The target is a lipocalin-like domain-containing protein from a Verrucomicrobiota bacterium.

Target sequence: MNLKKQIAVIVLALTATTSPVWSQDRQPLPSPTAHTLHGTWRVTRTGVDCITGQDILSFPAIMTFNQGGTYTGYGVPPGGDPGQGTEYGVWQREPGSHNYSNRAVFYSYTAEGDFDGRGEATEAIQLTTADSFTGTGTVQIFDADGNLIATICATSTGTRFE

Starting nanobody, numbered sequentially along the chain: DVQLVESGGGSVQAGGSLRLSCAASGRTLSIYGMAWFRQAPGKEREFVVAIGARRRSTSYADSVKGRFTISVDNAKDTVYLQMNSLKPEDTAVYYCAAWFLNSEDKTVQPYWGLGTQVTVSS

The two are predicted to dock like this:
């Protein structure tokens, strides 16, 4: 009776040490329950052709995904509007996956301080490792009167800030 | 349908100046923005300068600030890059890029020129 319990304990202890060193070069993606999109990320955004996916122009951004599903971020492409404001929005995880969605708005103002429109962004994000992601999305640009004036397609790559 | 043609490249000694032109032609499309890129032999293409169509906001790479100036002539549908105080490190093929707005769905589409060689000798 006691010998079977002692054998079971020893076997369980021995099976906890079987990770071979040579398999570490190809680490799997972390489980979705271990790491999420939560946190702050250094991001490279790339404007792309909406049809072909051809890269146009890349620029840096910072994105913060808060616990509880709120989002803030900022990054303006070269030649972009200096009056573009901070992005505010929401994010959510597709349950049981490495996939996330992000929706955000930013407002734009002229140098004189007049309202100049808004951008509405949506992005599908996939964690590729615990500390990296890729994303694809669009930004719809509206003028001050609320008319759609441009749709920009973009990809992103992110690395965790900390 | 839309064509971008660069001109104004050539050879110059260090400290000299060149003016590049980029003309857009073809069916009328709304321009969303324009940029210059360059690529030196054995290096990746790098950003030089961009100008936005709405506010004509400009953004320069640090390596060219104060020496290069972008401007637009709307009457000629032409973008210029004035390059002053040229250095051997500025030697590259310079590419014009423009982003055009599709009138039906408002999507932004890029077009690239074929490039013009700039050579700066010591």
């Amino acid at each position: 009776m006691n010998l079977k319990k002692q054998i079971a304990v020893i076997v369980l202890a021995l099976t906890a040490t079987t990770s071979p060193v040579w398999s570490q070069d190809r680490q799997p993606l972390p489980s979705p329950t271990a790491h999420t999109l939560h946190g702050t990320w250094r991001v490279t955004r790339t404007g792309v052709d909406c049809i072909t996916g051809q890269d146009i122009l890349s620029f840096p951004a910072i994105m913060t995904f808060n616990q509880g599903g709120t989002y803030t971020g900022y990054g303006v492409p070269p030649g972009g509007d200096p009056g573009q404001g901070t992005e505010y929005g929401v994010w959510q995880r597709e349950p049981g996956s490495h996939n996330y969605s992000n929706r955000a708005v930013f407002y734009s103002y002229t140098a004189e301080g007049d309202f100049d429109g808004r951008g509405e962004a949506t992005e599908a994000i996939q964690l590729t490792t615990a500390d990296s992601f890729t994303g694809t999305g669009t930004v719809q640009i509206f003028d001050a009167d609320g008319n759609l004036i441009a749709t920009i397609c973009a990809t992103s790559t992110g690395t965790r800030f900390e | 349908d839309v064509q971008l043609v660069e001109s104004g490249g050539g050879s110059v000694q260090a400290g000299g100046s060149l003016r590049l032109s980029c003309a857009a032609s073809g069916r009328t499309l709304s321009i969303y923005g324009m940029a210059w890129f360059r690529q030196a032999p054995g290096k990746e293409r790098e950003f030089v300068v961009a100008i936005g169509a709405r506010r004509r906001s400009t953004s320069y790479a640090d390596s060219v600030k104060g020496r290069f100036t972008i401007s637009v002539d709307n009457a000629k549908d032409t973008v210029y890059l004035q390059m002053n105080s040229l250095k051997p490190e500025d030697t590259a093929v310079y590419y014009c890029a423009a982003w055009f707005l599709n009138s039906e769905d408002k999507t932004v589409q890029p077009y690239w020129g074929l490039g013009t060689q700039v050579t700066v000798s010591s």

All structures here were modeled, so every effect on binding is a prediction rather than a measurement.

## Variant 1: position 51

Relative to the starting sequence, Ile51→Leu made the nanobody an equivalent predicted binder. Both isomers of this CDR2 residue only grazed target Gly79, which probably left little to gain or lose. Elsewhere, binder Thr107 lost its packing against target Thr151. The starting sequence remained the parent sequence.

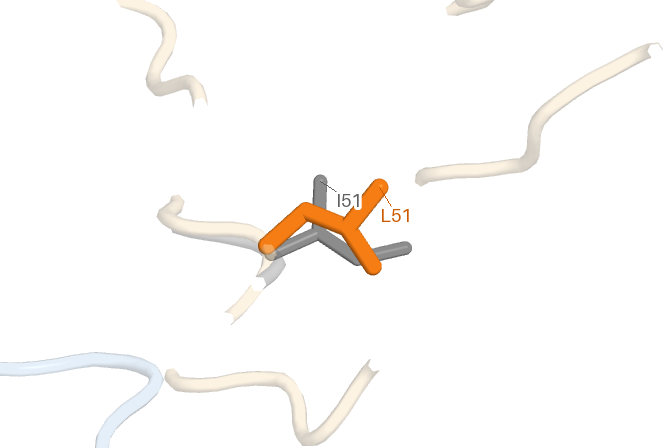
Ile51→Leu, with the old side chain gray and the new one orange; target residues, blue in these close-ups, are too distant to appear. The close-ups each come from a single predicted structure, whose polar contacts are dashed; only those that persist from model to model count as bonds in the text.

## Variant 2: positions 54, 106 and 107

When Arg54→His/Lys106→Met/Thr107→Gln went into the binder, predicted affinity fell sharply. In the parent sequence, CDR2 Arg54 formed a salt bridge with target Asp116, hydrogen-bonded to its backbone and lay against Ile149. In CDR3, Lys106 contacted target Ile149, Ala150 and Thr151, while Thr107 met Cys50 and Thr151.

The variant could not be placed reliably on the target and was dropped. Histidine, shorter and usually neutral, may have failed to replace the salt bridge, but no substitution could be blamed individually.

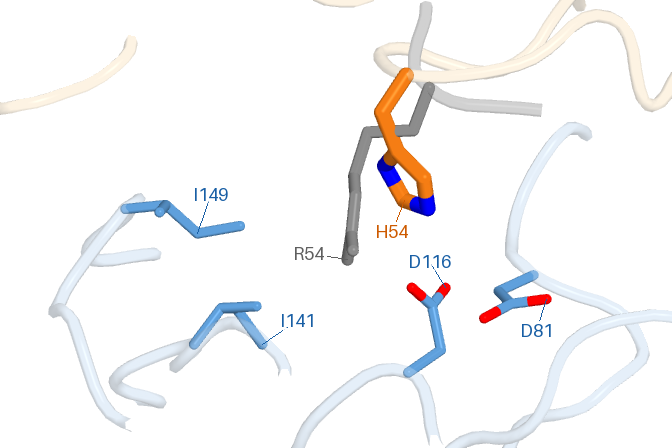
Arg54→His laid onto the parent pose, near target Asp81, Asp116, Ile141 and Ile149.

## Variant 3: position 59

Predicted binding after Ser59→Val was weaker. The CDR2 serine had rested against target Pro78, whereas valine met Gly79 instead, and binder framework Phe47 lost contact with target Leu57. The branched side chain may have fitted this loop less well. Serine was retained.

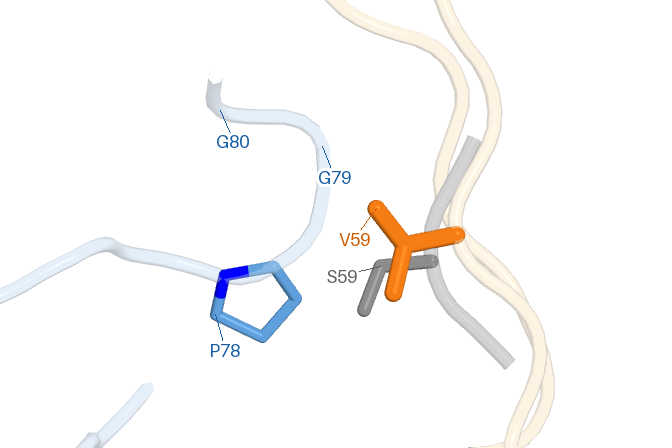
Ser59→Val beside target Pro78, Gly79 and Gly80.

## Variant 4: positions 99, 101, 106 and 110

Relative to the parent sequence, Trp99→Lys/Leu101→Phe/Lys106→Phe/Pro110→Leu made the nanobody a much poorer predicted binder. These CDR3 positions had covered a largely nonpolar surface: Trp99 on target Ile56 and Leu57, Leu101 on Ala150, Lys106 on Ile149 and Ala150, and Pro110 on Asp49 and Ile56.

No dependable complex emerged, and the variant was discarded. Putting a charge against nonpolar side chains at position 99 was one plausible cost among the simultaneous changes.

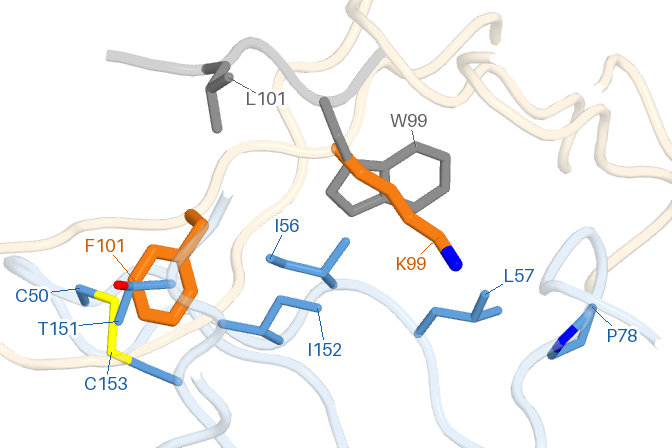
Leu101→Phe/Trp99→Lys laid onto the parent pose, near target Ile56, Leu57, Pro78 and Ile152.

## Variant 5: position 106

With Lys106→Gly in the binder, predicted affinity fell steeply. Lysine had lain against target Ile149 and Ala150 while its backbone hydrogen-bonded to that of Thr151. The glycine variant had no trustworthy bound arrangement and was rejected. Removing the side chain probably both stripped away nonpolar packing and loosened a backbone that paired with the target strand.

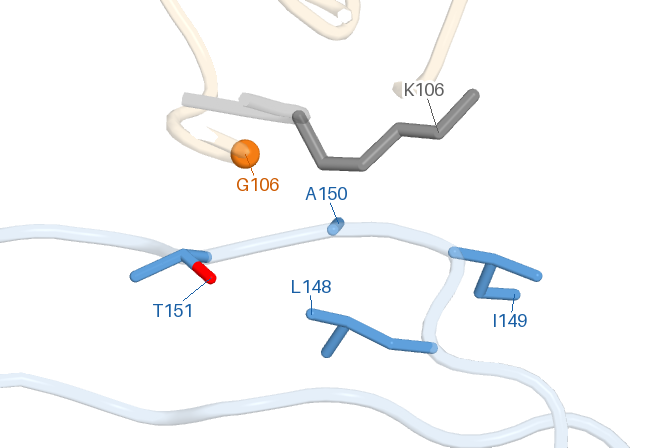
Lys106→Gly alongside target Leu148, Ile149, Ala150 and Thr151.

## Variant 6: positions 51, 55, 101 and 105

Binding after Ile51→Met/Arg55→Leu/Leu101→Thr/Asp105→Ser was predicted to be weaker. Binder Met51 still only brushed target Gly79, and Thr101 kept the contact with Ala150. Binder Ser105 lost the aspartate's marginal contact with target Thr151.

Binder Arg55 had touched target Thr110, but leucine lay against Asp81, whose charge it could not complement. The whole nanobody also moved, which further obscured the cause. The parent sequence was kept.

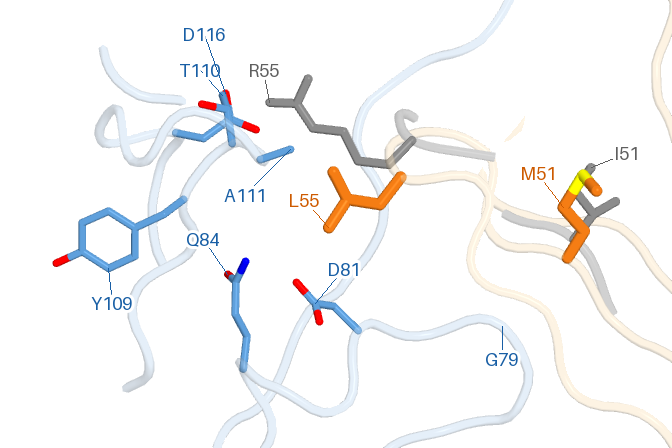
Arg55→Leu/Ile51→Met, with target Gly79, Asp81, Thr110 and Asp116 among the neighbors.

## Variant 7: positions 32, 59 and 108

Compared with the parent sequence, Tyr32→Phe/Ser59→Gly/Val108→Gly made the nanobody a far poorer predicted binder. CDR1 Tyr32 had rested on target Ala150 and Ile152, binder Ser59 had touched target Pro78, and binder Val108 had paired backbones with target Thr151.

The variant's placement was too uncertain to reveal new contacts, and it was set aside. The glycines may have added costly flexibility, although loss of the tyrosine hydroxyl could also have mattered.

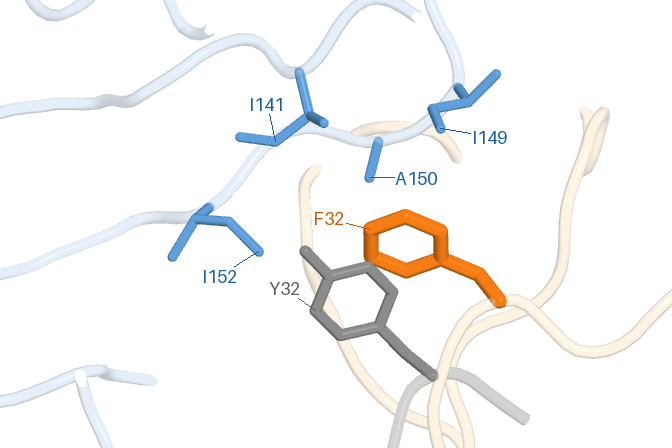
Tyr32→Phe near target Ile141, Ile149, Ala150 and Ile152.

## Variant 8: positions 55, 106, 108 and 109

When Arg55→Lys/Lys106→Tyr/Val108→Ala/Gln109→His entered the binder, predicted affinity rose substantially. Binder Lys55 exchanged arginine's contact with target Thr110 for a salt bridge to Asp81 and a hydrogen bond to the backbone of Tyr109. Binder Gln109 had only skimmed target Ile51, but histidine packed against and hydrogen-bonded to Asp49.

Binder Tyr106 still covered target Ile149 and Ala150, and both it and Ala108 preserved the backbone pairing with Thr151. Binder Phe37 and Ala97 also reached target Ile56, and Trp99 reached Gly47, although Thr107 lost target Thr151.

Better partners for the target's aspartates plausibly helped, but the credit belonged to the whole set, which formed the new parent sequence.

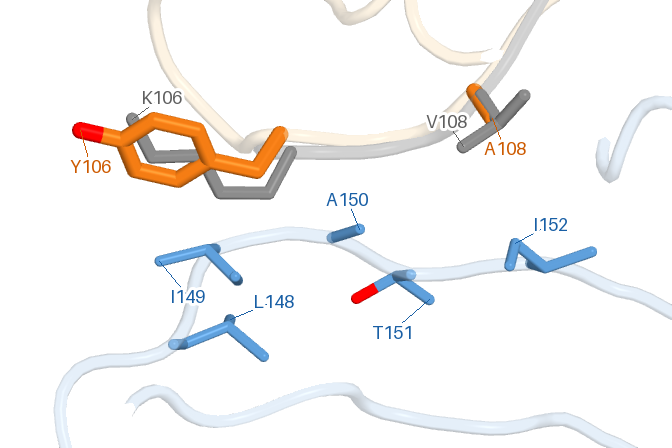
Lys106→Tyr/Val108→Ala along target Leu148, Ile149, Ala150, Thr151 and Ile152.

## Variant 9: position 52

Computed binding after Gly52→Asn was much weaker. The CDR2 glycine had made a backbone hydrogen bond with target Gly79, whereas asparagine held no stable contact. The nanobody repositioned, separating its Ala50 from target Pro78 and its Phe37 from Ile56, and breaking the bond from its Arg54 to the Asp116 backbone.

New CDR3 contacts with target Ile51, Leu148 and Thr151 did not compensate. Such a close backbone approach probably left no room for a side chain, and glycine stayed.

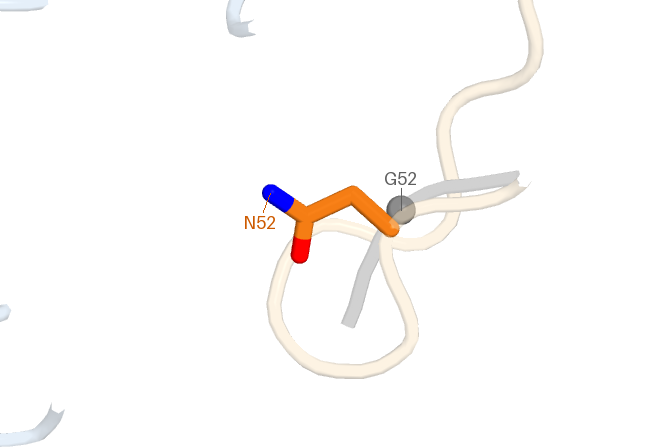
Gly52→Asn, with the old binder laid onto the new pose and no target residue close enough to draw.

## Variant 10: position 99

Relative to the parent sequence, Trp99→Phe made the nanobody a much poorer predicted binder. Tryptophan had spanned target Gly47, Val48 and Ile56, while the variant yielded no credible complex. The smaller ring may have covered too little surface in this CDR3 setting, though there were no new contacts to confirm that. The substitution was not carried forward.

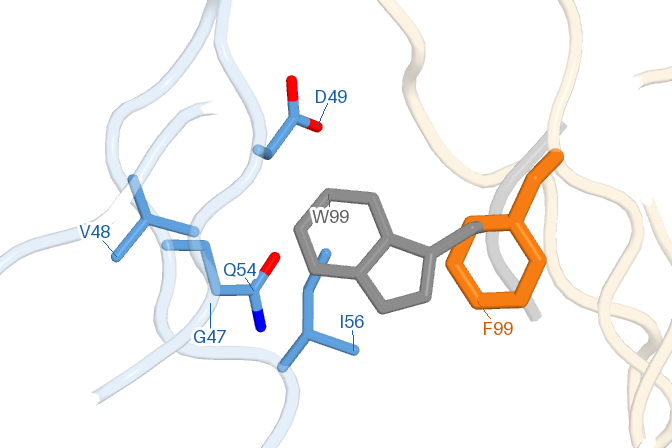
Trp99→Phe near target Gly47, Val48, Asp49, Gln54 and Ile56.

## Variant 11: positions 33, 57 and 110

With Gly33→Phe/Ser57→Thr/Pro110→Gly in the binder, predicted affinity rose. CDR1 Gly33 had made no lasting contact, but phenylalanine reached the nonpolar target Leu57. CDR2 Ser57 had only grazed target Gly79 and Gly80, whereas threonine packed against Gly79 and Pro82 and hydrogen-bonded to the Gly80 backbone.

Binder Gly110 traded proline's packing against target Asp49, Gln54 and Ile56 for a backbone hydrogen bond to Asp49. Unlike proline, glycine has an amide hydrogen to donate. Nearby, binder Ala108 gained backbone pairing with target Cys50 and packing against Ile152, while His109 gained Ile51 but lost its bond to Asp49. Binder Phe37 and Ala97 left target Ile56.

Any of the substitutions could have contributed, and all passed into the parent sequence.

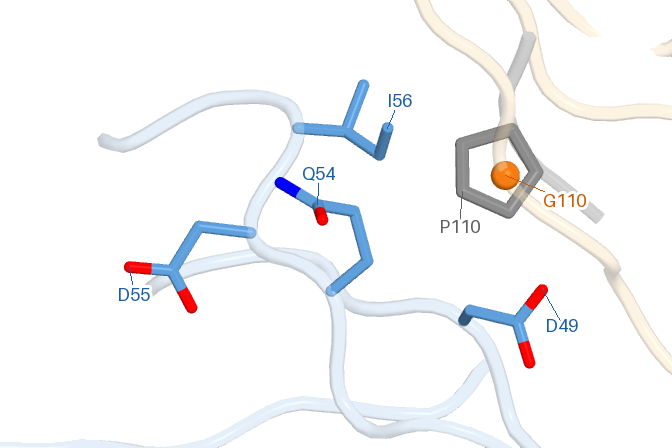
Pro110→Gly beside target Asp49, Gln54, Asp55 and Ile56.

## Variant 12: position 106

Predicted binding after Tyr106→Leu was about the same. Leucine lost tyrosine's contact with target Ala150 but kept Leu148, Ile149 and the backbone bond to Thr151. Binder His109 gained packing against target Asp49. Nonpolar bulk apparently sufficed at position 106 without an aromatic ring. Tyrosine remained in the parent sequence.

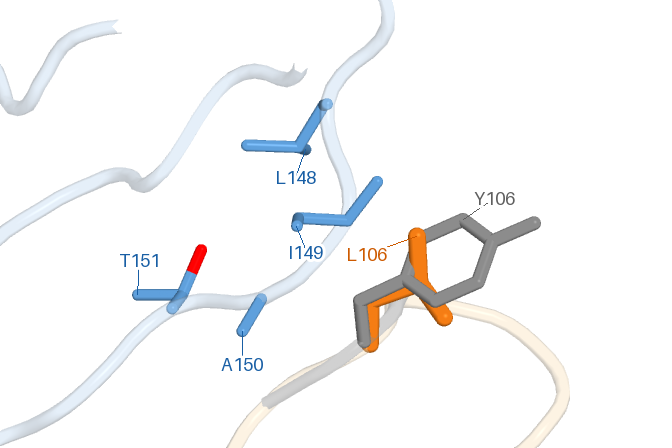
Tyr106→Leu alongside target Leu148, Ile149, Ala150 and Thr151.

## Variant 13: positions 33, 106 and 110

Against the parent sequence, Phe33→Tyr/Tyr106→Lys/Gly110→Arg made the nanobody a far poorer predicted binder. Binder Tyr33 kept target Leu57, added Pro78 and Gly79, and hydrogen-bonded to the Pro78 backbone. Binder Lys106 preserved tyrosine's contacts. Binder Arg110 kept the backbone bond to target Asp49, hydrogen-bonded to Gln54 and touched Ile56.

Binder Thr57 did lose target Pro82, and Ala108 lost Ile152, but the contacts did not explain so large a decline. The variant was discarded.

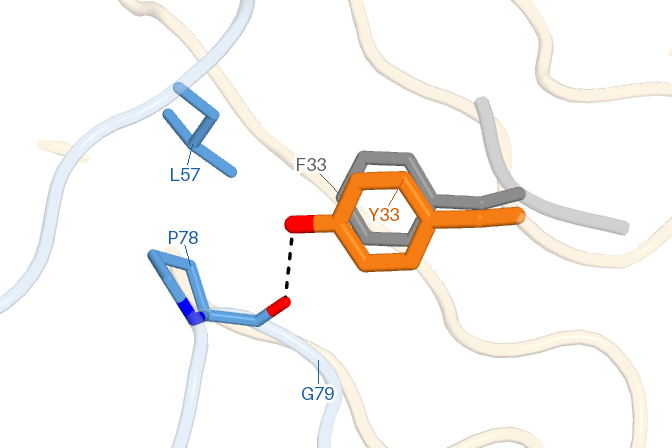
Phe33→Tyr near target Leu57, Pro78 and Gly79.

## Variant 14: positions 59, 105, 106 and 110

When Ser59→Gly/Asp105→Leu/Tyr106→Arg/Gly110→Pro went into the binder, modeled affinity fell sharply. Binder Gly59 barely reached target Pro78, and Leu105 lost the aspartate's faint contacts. Binder Arg106 held only target Leu148, through packing and a hydrogen bond, giving up Ile149, Ala150 and the Thr151 backbone pairing. Binder Pro110 touched target Ile56 but lacked the bond to Asp49.

Binder Phe33 moved from target Leu57 to Pro78, and Arg54 lost Ile149 and the Asp116 backbone. Smaller gains at target Ile141 and Gly79 did not compensate. Disrupted CDR3 backbone bonding probably contributed, and the parent sequence stood.

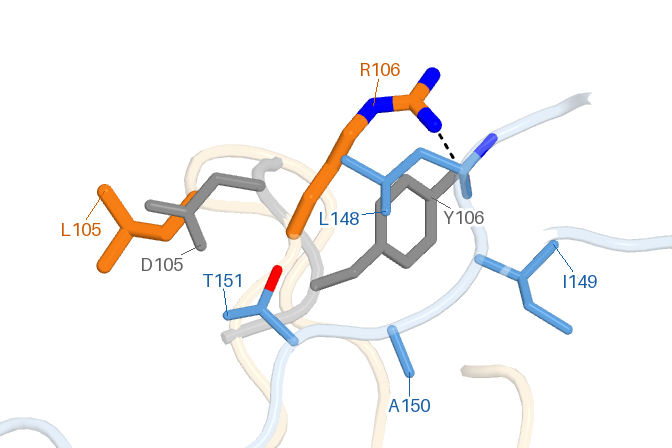
Tyr106→Arg/Asp105→Leu beside target Leu148, Ile149, Ala150 and Thr151.

## Variant 15: position 99

Predicted binding after Trp99→Phe was stronger, and the substitution was kept. Phenylalanine retained tryptophan's contacts with target Gly47, Val48 and Ile56 and gave up Ile152, so the contacts alone did not explain the gain.

The same substitution had been strongly unfavorable in variant 10, before Gly33→Phe/Ser57→Thr/Pro110→Gly. Those changes may have reshaped the site to suit a smaller ring, which made this substitution worth judging afresh in its new background.

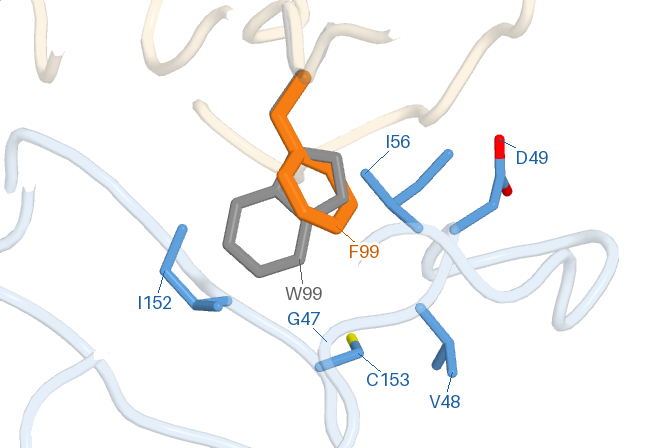
Trp99→Phe near target Gly47, Val48, Asp49, Ile56, Ile152 and Cys153.

## The final design and the target's preferences

Variant 15 was the best design overall, with a confidently modeled interface and far stronger predicted binding than the start. It carried Gly33→Phe/Arg55→Lys/Ser57→Thr/Trp99→Phe/Lys106→Tyr/Val108→Ala/Gln109→His/Pro110→Gly.

Final sequence: DVQLVESGGGSVQAGGSLRLSCAASGRTLSIYFMAWFRQAPGKEREFVVAIGARKRTTSYADSVKGRFTISVDNAKDTVYLQMNSLKPEDTAVYYCAAFFLNSEDYTAHGYWGLGTQVTVSS

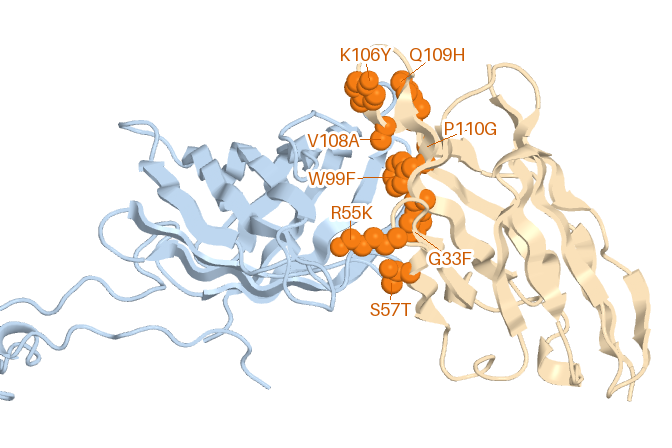
The final complex, with the target pale blue, the binder pale orange and side chains differing from the start as orange spheres.

The predictions favored a CDR3 that hydrogen-bonded through its backbone, from binder positions 106, 108 and 110 to target Thr151, Cys50 and Asp49. Tyrosine or leucine served at 106, with small Ala108 and Gly110 flanking His109. Binder aromatics at 32, 33 and 99 covered nonpolar target residues Ala150, Ile152, Leu57, Val48 and Ile56, with the preferred ring size at 99 depending on the background.

In CDR2, the favored designs placed positive Arg54 and Lys55 against target Asp116 and Asp81. Compact Gly52, Thr57 and Ser59 fitted the target loop from Pro78 to Pro82. Several of these preferences rested only on combined substitutions.

The clearest things to avoid, by these predictions, were asparagine at binder position 52, valine at 59 and glycine at 106, each unfavorable on its own.